Interviewer: The target is UPF0301 protein lpg0586 from Legionella pneumophila. What is its site like?

Designer: It spans strands, helices and loops, mixing hydrophobic and charged residues. Every structure and outcome here is computed rather than measured.

Interviewer: The target sequence is: MAIISSLANHLLIAMPSLKDPNFERSVVYLCEHNEQGSVGLIINRPLQFPLSIVFEQLQIEPIRVEKNGLPLLFGGPVQPERGFVIHKQMGGWRSSLFLQDEVTVTTSNDIIRAIAYDEGPKDVLITLGYAAWTEQQLEREIMSNTWLVCPYKSEILYEVPFEERWEYAGLTLGIKMNQLSSDAGHA

The starting 86-residue minibinder, where all substitutions fall, is: SDGMTPEEMRAEIAKLRAELAELLKNIKFAEDDQSISEIREEGKAEAIAEAMEGRIEPSKSENSRLAAQLVAKSRRITELEALLAQ

Backbone model:
Amino acid sequence: MAIISSLANHLLIAMPSLKDPNFERSVVYLCEHNEQGSVGLIINRPLQFPLSIVFEQLQIEPIRVEKNGLPLLFGGPVQPERGFVIHKQMGGWRSSLFLQDEVTVTTSNDIIRAIAYDEGPKDVLITLGYAAWTEQQLEREIMSNTWLVCPYKSEILYEVPFEERWEYAGLTLGIKMNQLSSDAGHA
Amino acid sequence: SDGMTPEEMRAEIAKLRAELAELLKNIKFAEDDQSISEIREEGKAEAIAEAMEGRIEPSKSENSRLAAQLVAKSRRITELEALLAQ
Repeated sequence: MAIISSLANHLLIAMPSLKDPNFERSVVYLCEHNEQGSVGLIINRPLQFPLSIVFEQLQIEPIRVEKNGLPLLFGGPVQPERGFVIHKQMGGWRSSLFLQDEVTVTTSNDIIRAIAYDEGPKDVLITLGYAAWTEQQLEREIMSNTWLVCPYKSEILYEVPFEERWEYAGLTLGIKMNQLSSDAGHA
Repeated sequence: SDGMTPEEMRAEIAKLRAELAELLKNIKFAEDDQSISEIREEGKAEAIAEAMEGRIEPSKSENSRLAAQLVAKSRRITELEALLAQ
């Protein structure tokens, strides 16, 4: 059996057939993929929930009120209260995973304090919860056409509006995602 | 929509936001070094414990119920805000 290369630093694009409410039309940034499983963070599902609540719970007073309005994302259904920060800058935080193409995922609260004091990374995604796959589960789902896989693109993480990311990610592969979903209602 | 006035829609949005805040009252970031692999292993252990404590039906696990509520309430807020913007 061939060893599959790691898919860390790739995006998973939910195929229209995936109807799980947690993942329907989602785009997932895959931050870990190995023999023991995978971890991803959904990047296109805002929680409609202001960052001010996080600051209050961590007893942080932001230097500017505008920081309270930064979006907070639903990262996935596992441990929905656990925070993660995806960002460009490397180093300096207590708990970070460095990925290719200048992506970092930080799990420690020092980055949240830095963001509140305008000392953090300029471009960030703040997520609550994560998606997890057990051993070989993601590979089986890819083989059964549950997910498309595309390489990381910084514009998808930091520039494209949340509601456009699903269609945009598909287009980077030459696929019009809405054409796939339109087949479901016809005889 | 569905007979709701704009004022009723705004009231429902406020209610849903309060409900989201209550569901997420214990937000956690790591205070020390904790790797993503360690977090994944912690999540696996929680899933095993839930299965041993009761009849496991994935839709009834505590994580699954919380996640479903977050997704549904966030979608409803988005829908109402879109209607108000018309």

What do Gln34Glu and Arg40Tyr do?

Designer: The mutant ranks lower than the start. In the binder's loop, Glu34 turns a hydrogen bond with target Arg82 into a salt bridge. On helix 2, Tyr40 reaches target Ala132 and Trp133 but gives up the salt bridge to target Glu32. Neither substitution can be blamed alone.

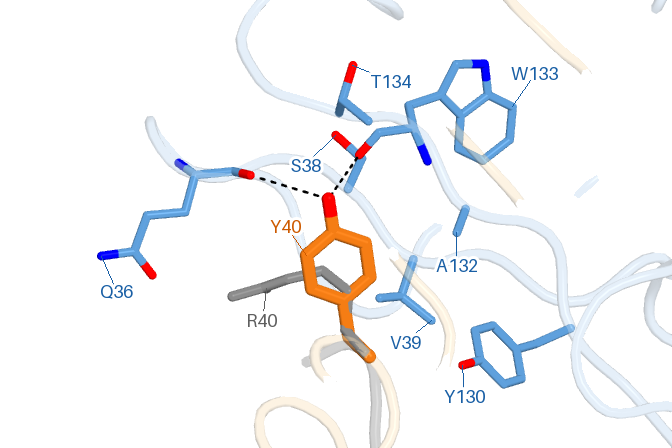
Arg40Tyr near target Val39 and Trp133, with the old side chain gray, the new orange and target residues blue. These views use one predicted model apiece and draw its polar contacts as dashes; the text goes by what most predictions agree on, which may be fewer bonds.

Interviewer: And Glu7Ala with Ile56Leu?

Designer: The predicted effect is neutral. Neither position, in helix 1 and a loop respectively, keeps steady contact with the target before or after.

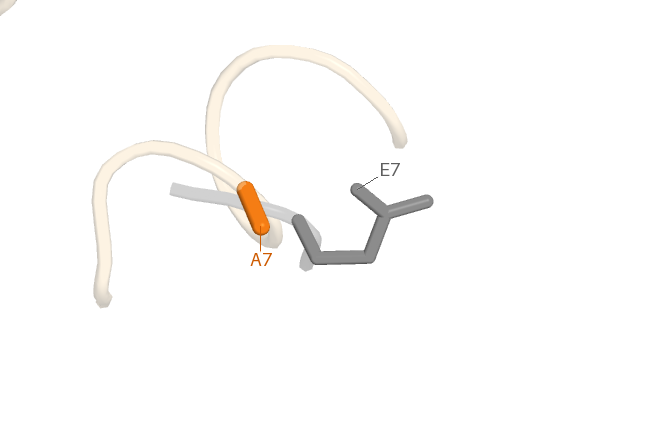
Glu7Ala, with no target residue close enough to draw.

Interviewer: Leu20Tyr with Arg75Tyr?

Designer: It ranks about level with the start. On helix 1, Tyr20 extends leucine's packing from target Phe49 to Leu47 and Gln48, while helix 3 loses Arg75's salt bridge to target Glu24. These may cancel.

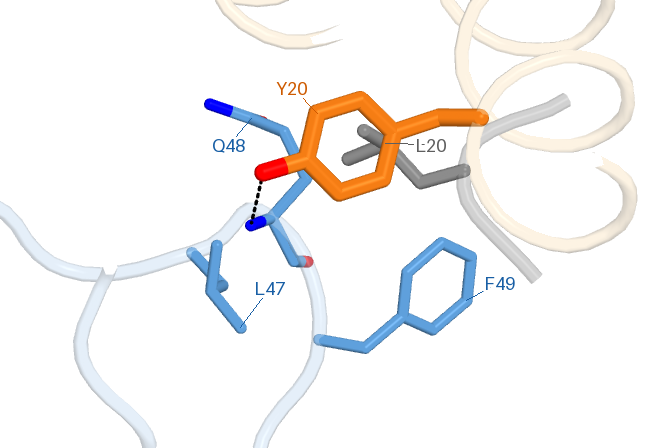
Leu20Tyr beside target Leu47, Gln48 and Phe49.

Interviewer: What about Gln34Glu, Arg40Tyr and Glu42Gln?

Designer: This is probably a poorer predicted binder than the start. Glu34 gains a salt bridge to target Arg82, but position 42's becomes a hydrogen bond, and Tyr40 again forfeits target Glu32.

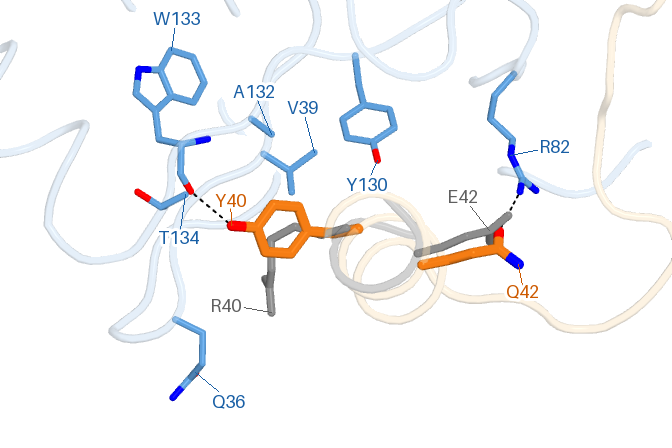
Arg40Tyr and Glu42Gln with target Val39, Arg82 and Trp133.

Interviewer: Lys25Gln and Asn63Gln?

Designer: The mutant comes out ahead in the prediction and becomes the running best. Position 25, previously grazing the target, hydrogen-bonds through its backbone to target Glu81. On helix 3, Gln63 keeps target Pro80 and adds packing and a hydrogen bond with Gln79, plausibly through its longer reach. Either could be responsible.

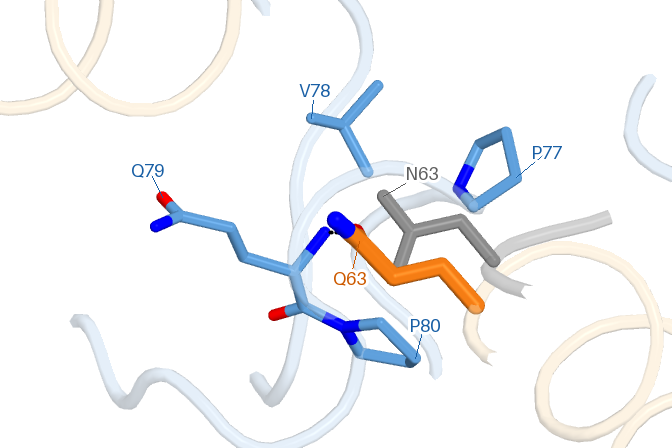
Asn63Gln beside target Gln79 and Pro80.

Interviewer: How do Glu31Phe, Gln34Glu and Thr78Asp fare?

Designer: The mutant is expected to be a stronger binder, and all three carry forward. The pose shifts. Where Glu31 skimmed the surface, Phe31 nestles among target Val54, Val85, Ile112, Ile126 and Leu128, a hydrophobic pocket that should suit an aromatic ring. Glu34 pairs with target Arg82, and Asp78 retains threonine's hydrogen bond to target Gln48.

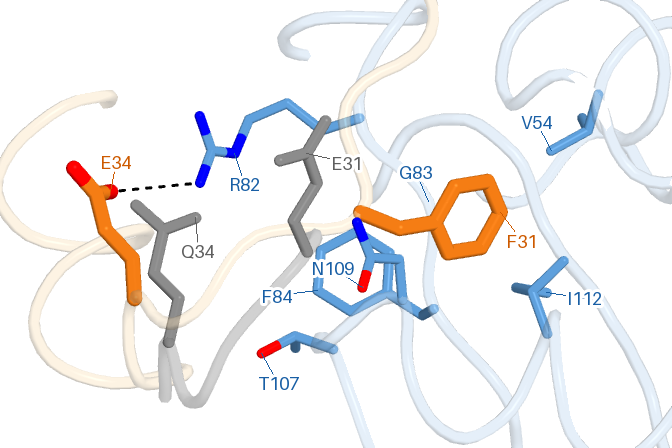
Glu31Phe and Gln34Glu near target Val54, Arg82 and Ile112, with the old binder laid onto the new pose.

Interviewer: Leu20Tyr with Arg40Ser?

Designer: It ranks lower than the running best. Tyr20 adds hydrogen bonds to the target backbone, but little Ser40 loses target Glu32, Gln36 and Gly37. Since Tyr20 appeared in a neutral mutant, serine seems the likelier cause.

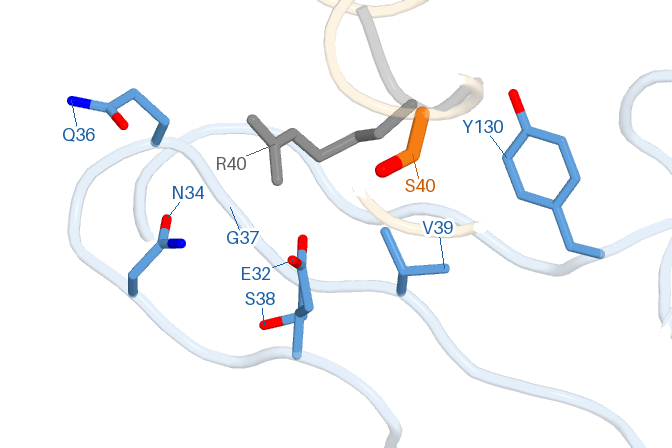
Arg40Ser near target Glu32, Val39 and Tyr130.

Interviewer: Phe29Leu, Ala30Pro and Asp78Thr?

Designer: The prediction is essentially unchanged. Leu29 loses target Ile53 but keeps Leu128. Pro30, lacking an amide hydrogen, drops the backbone bond to target Glu81 but retains Gly83. Thr78 still bonds to target Gln48.

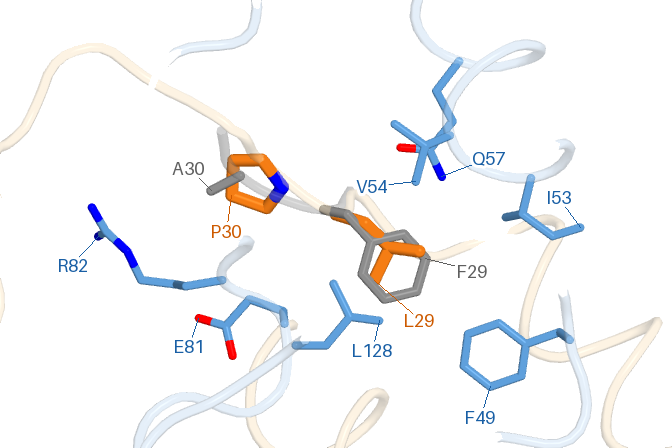
Phe29Leu and Ala30Pro near target Ile53, Glu81 and Leu128.

Interviewer: What happens with Ala30Trp and Ser64Lys?

Designer: The predicted effect is strongly negative. Trp30 keeps alanine's backbone bonds, but neighbouring Phe31 loses packing with target Val54 and Val85 and its backbone bond to Asn109, suggesting that the bulk disturbs the loop. Lys64 also loses serine's hydrogen bond to target Glu81.

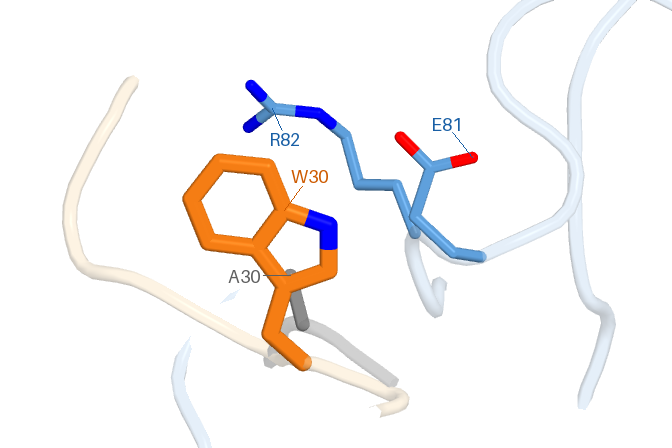
Ala30Trp beside target Glu81 and Arg82.

Interviewer: Ala51Gly and Asp78Glu?

Designer: It ranks about the same. Gly51 gains a backbone hydrogen bond to target Thr134, while Glu78 loses aspartate's bond to target Gln48, possibly an even trade.

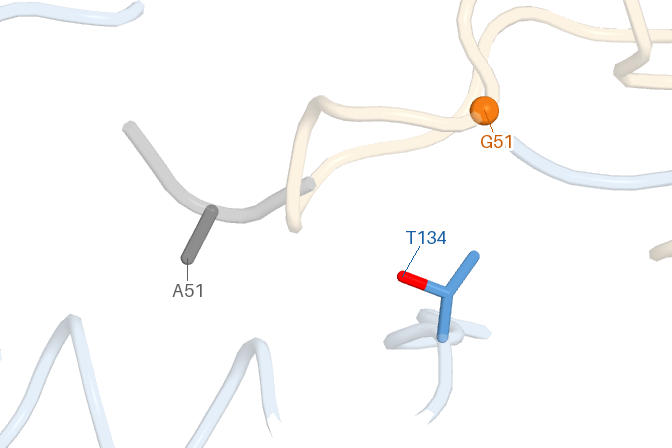
Ala51Gly near target Thr134, with the old binder laid onto the new pose.

Interviewer: Asp33Leu with Ile77Glu?

Designer: This is a far poorer predicted binder. Leu33 packs against target Arg82 and Thr107 but cannot keep aspartate's salt bridge to target Arg94. Glu77 swaps packing for a hydrogen bond at target Gln48, and the pose shifts. The lost charge pair may matter.

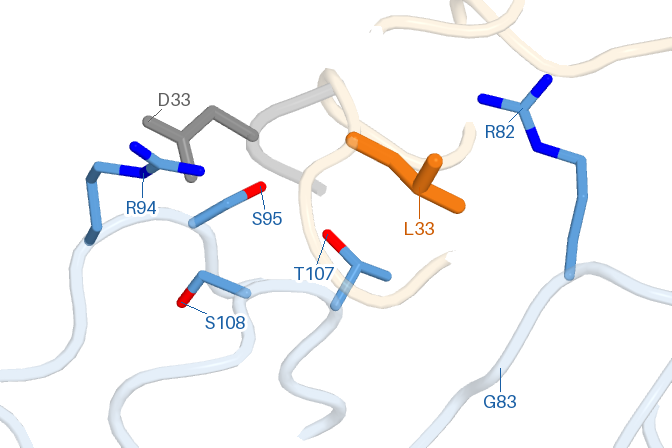
Asp33Leu among target Arg82, Arg94 and Thr107.

Interviewer: And Glu34Asp, Arg40Lys and Ser74Gln?

Designer: The mutant comes out far behind in the prediction. Asp34 keeps target Arg82, but Lys40 misses target Glu32, Gln74 loses serine's bond to the backbone of target Gln48, and the pose moves. Similar chemistry apparently cannot guarantee the same fit.

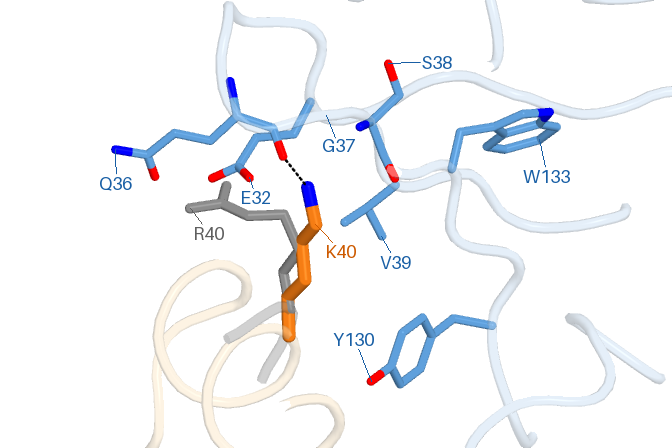
Arg40Lys near target Glu32, Gln36 and Val39.

Interviewer: Ala51Val, Arg55Ile and Ile77Leu?

Designer: It comes out level in the prediction. Positions 51 and 55 have little or no target contact either way, and Leu77 rests against target Gln48 as isoleucine does.

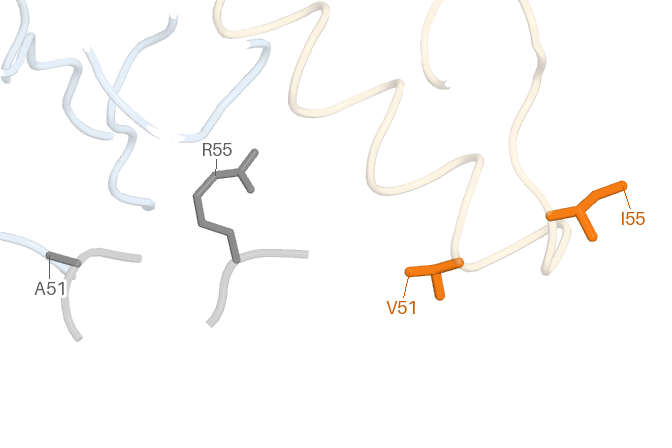
Arg55Ile and Ala51Val, with the old binder laid onto the new pose and no target residue near enough to draw.

Interviewer: What about Phe31Glu with Asp78Thr?

Designer: It is expected to be a much weaker binder. Glu31 leaves the hydrophobic pocket, making only a backbone bond to target Arg94, and the pose shifts. Thr78 keeps target Gln48 and was tolerated earlier, which points to losing phenylalanine as the cause.

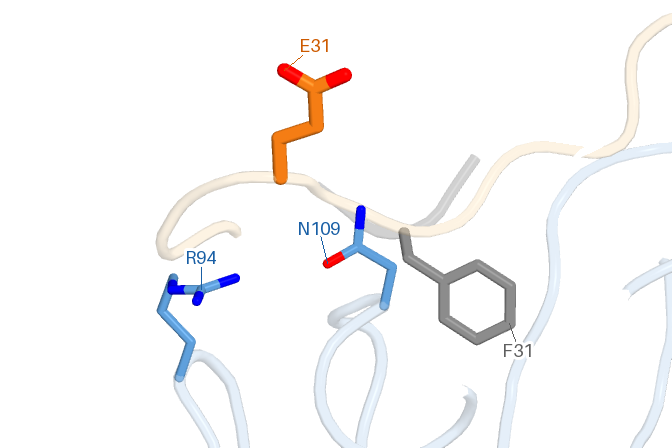
Phe31Glu near target Arg94 and Asn109, with the old binder laid onto the new pose.

Interviewer: Phe29Leu and Arg55Gly?

Designer: The ranking is about unchanged. Leu29 again releases target Ile53 while keeping Glu81 and Leu128, so this ring seems dispensable. Position 55 still has no steady partner.

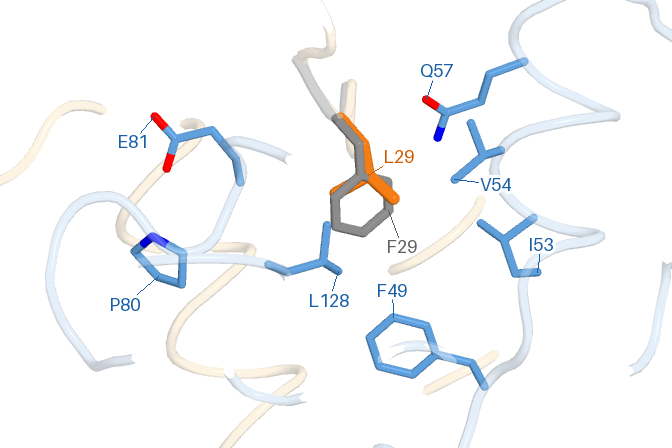
Phe29Leu near target Ile53, Glu81 and Leu128.

Interviewer: Arg40Tyr with Leu70Ala?

Designer: The mutant ranks higher and becomes the running best. Tyr40 trades the salt bridge with target Glu32 for packing against target Ala132 and hydrogen bonds to the backbone of Gln36 and Trp133. Ala70, like leucine, touches target Phe49. Tyr40 made similar contacts in lower-ranking mutants, so these alone don't explain the gain; the shifted pose or Ala70 may.

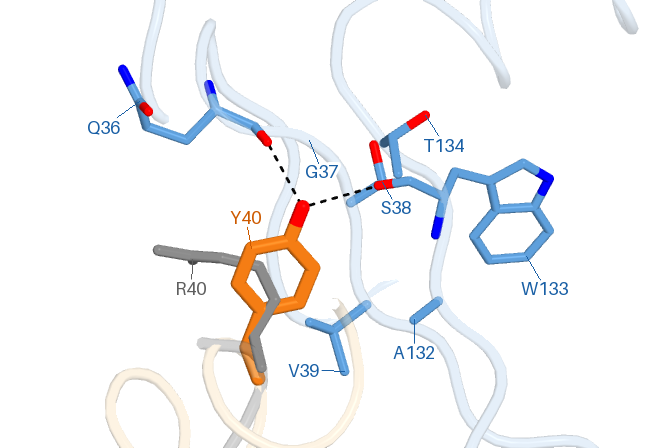
Arg40Tyr among target Gln36, Ala132 and Trp133.

Interviewer: Which design is best overall?

Designer: That one, a far better predicted binder than the start, with a confidently modelled interface. It carries Lys25Gln, Glu31Phe, Gln34Glu, Arg40Tyr, Asn63Gln, Leu70Ala and Thr78Asp.

Its sequence is: SDGMTPEEMRAEIAKLRAELAELLQNIKFAFDDESISEIYEEGKAEAIAEAMEGRIEPSKSEQSRLAAQAVAKSRRIDELEALLAQ

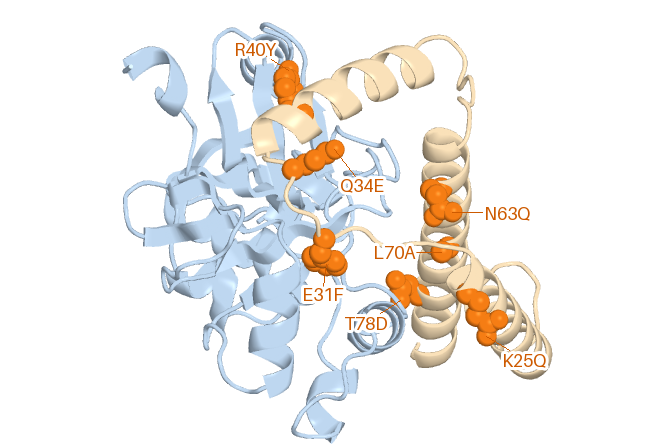
The final complex, target pale blue and binder pale orange, with side chains that differ from the start as orange spheres.

Interviewer: So what does this target want?

Designer: The predictions favor a binder loop that hydrogen-bonds to the target backbone and buries Phe31 in the hydrophobic pocket. Alongside go phenylalanine or leucine at 29, compact alanine or proline at 30, and acidic Asp33 and Glu34 facing target Arg94 and Arg82.

On helix 2, the favored design packs Ile36 and Ile39 against the target's strands and has Tyr40, which comes out ahead only alongside Phe31 and Ala70. On helix 3, small polar Ser64 and Ser74 meet target Glu81 and Gln48. Binder positions 7, 51, 55 and 56 look tolerant.

The predictions argue most clearly against glutamate at 31. They also disfavor mutants with tryptophan at 30, leucine at 33, or serine or lysine at 40, though accompanying substitutions such as Lys64, Gln74 and Glu77 may share the blame.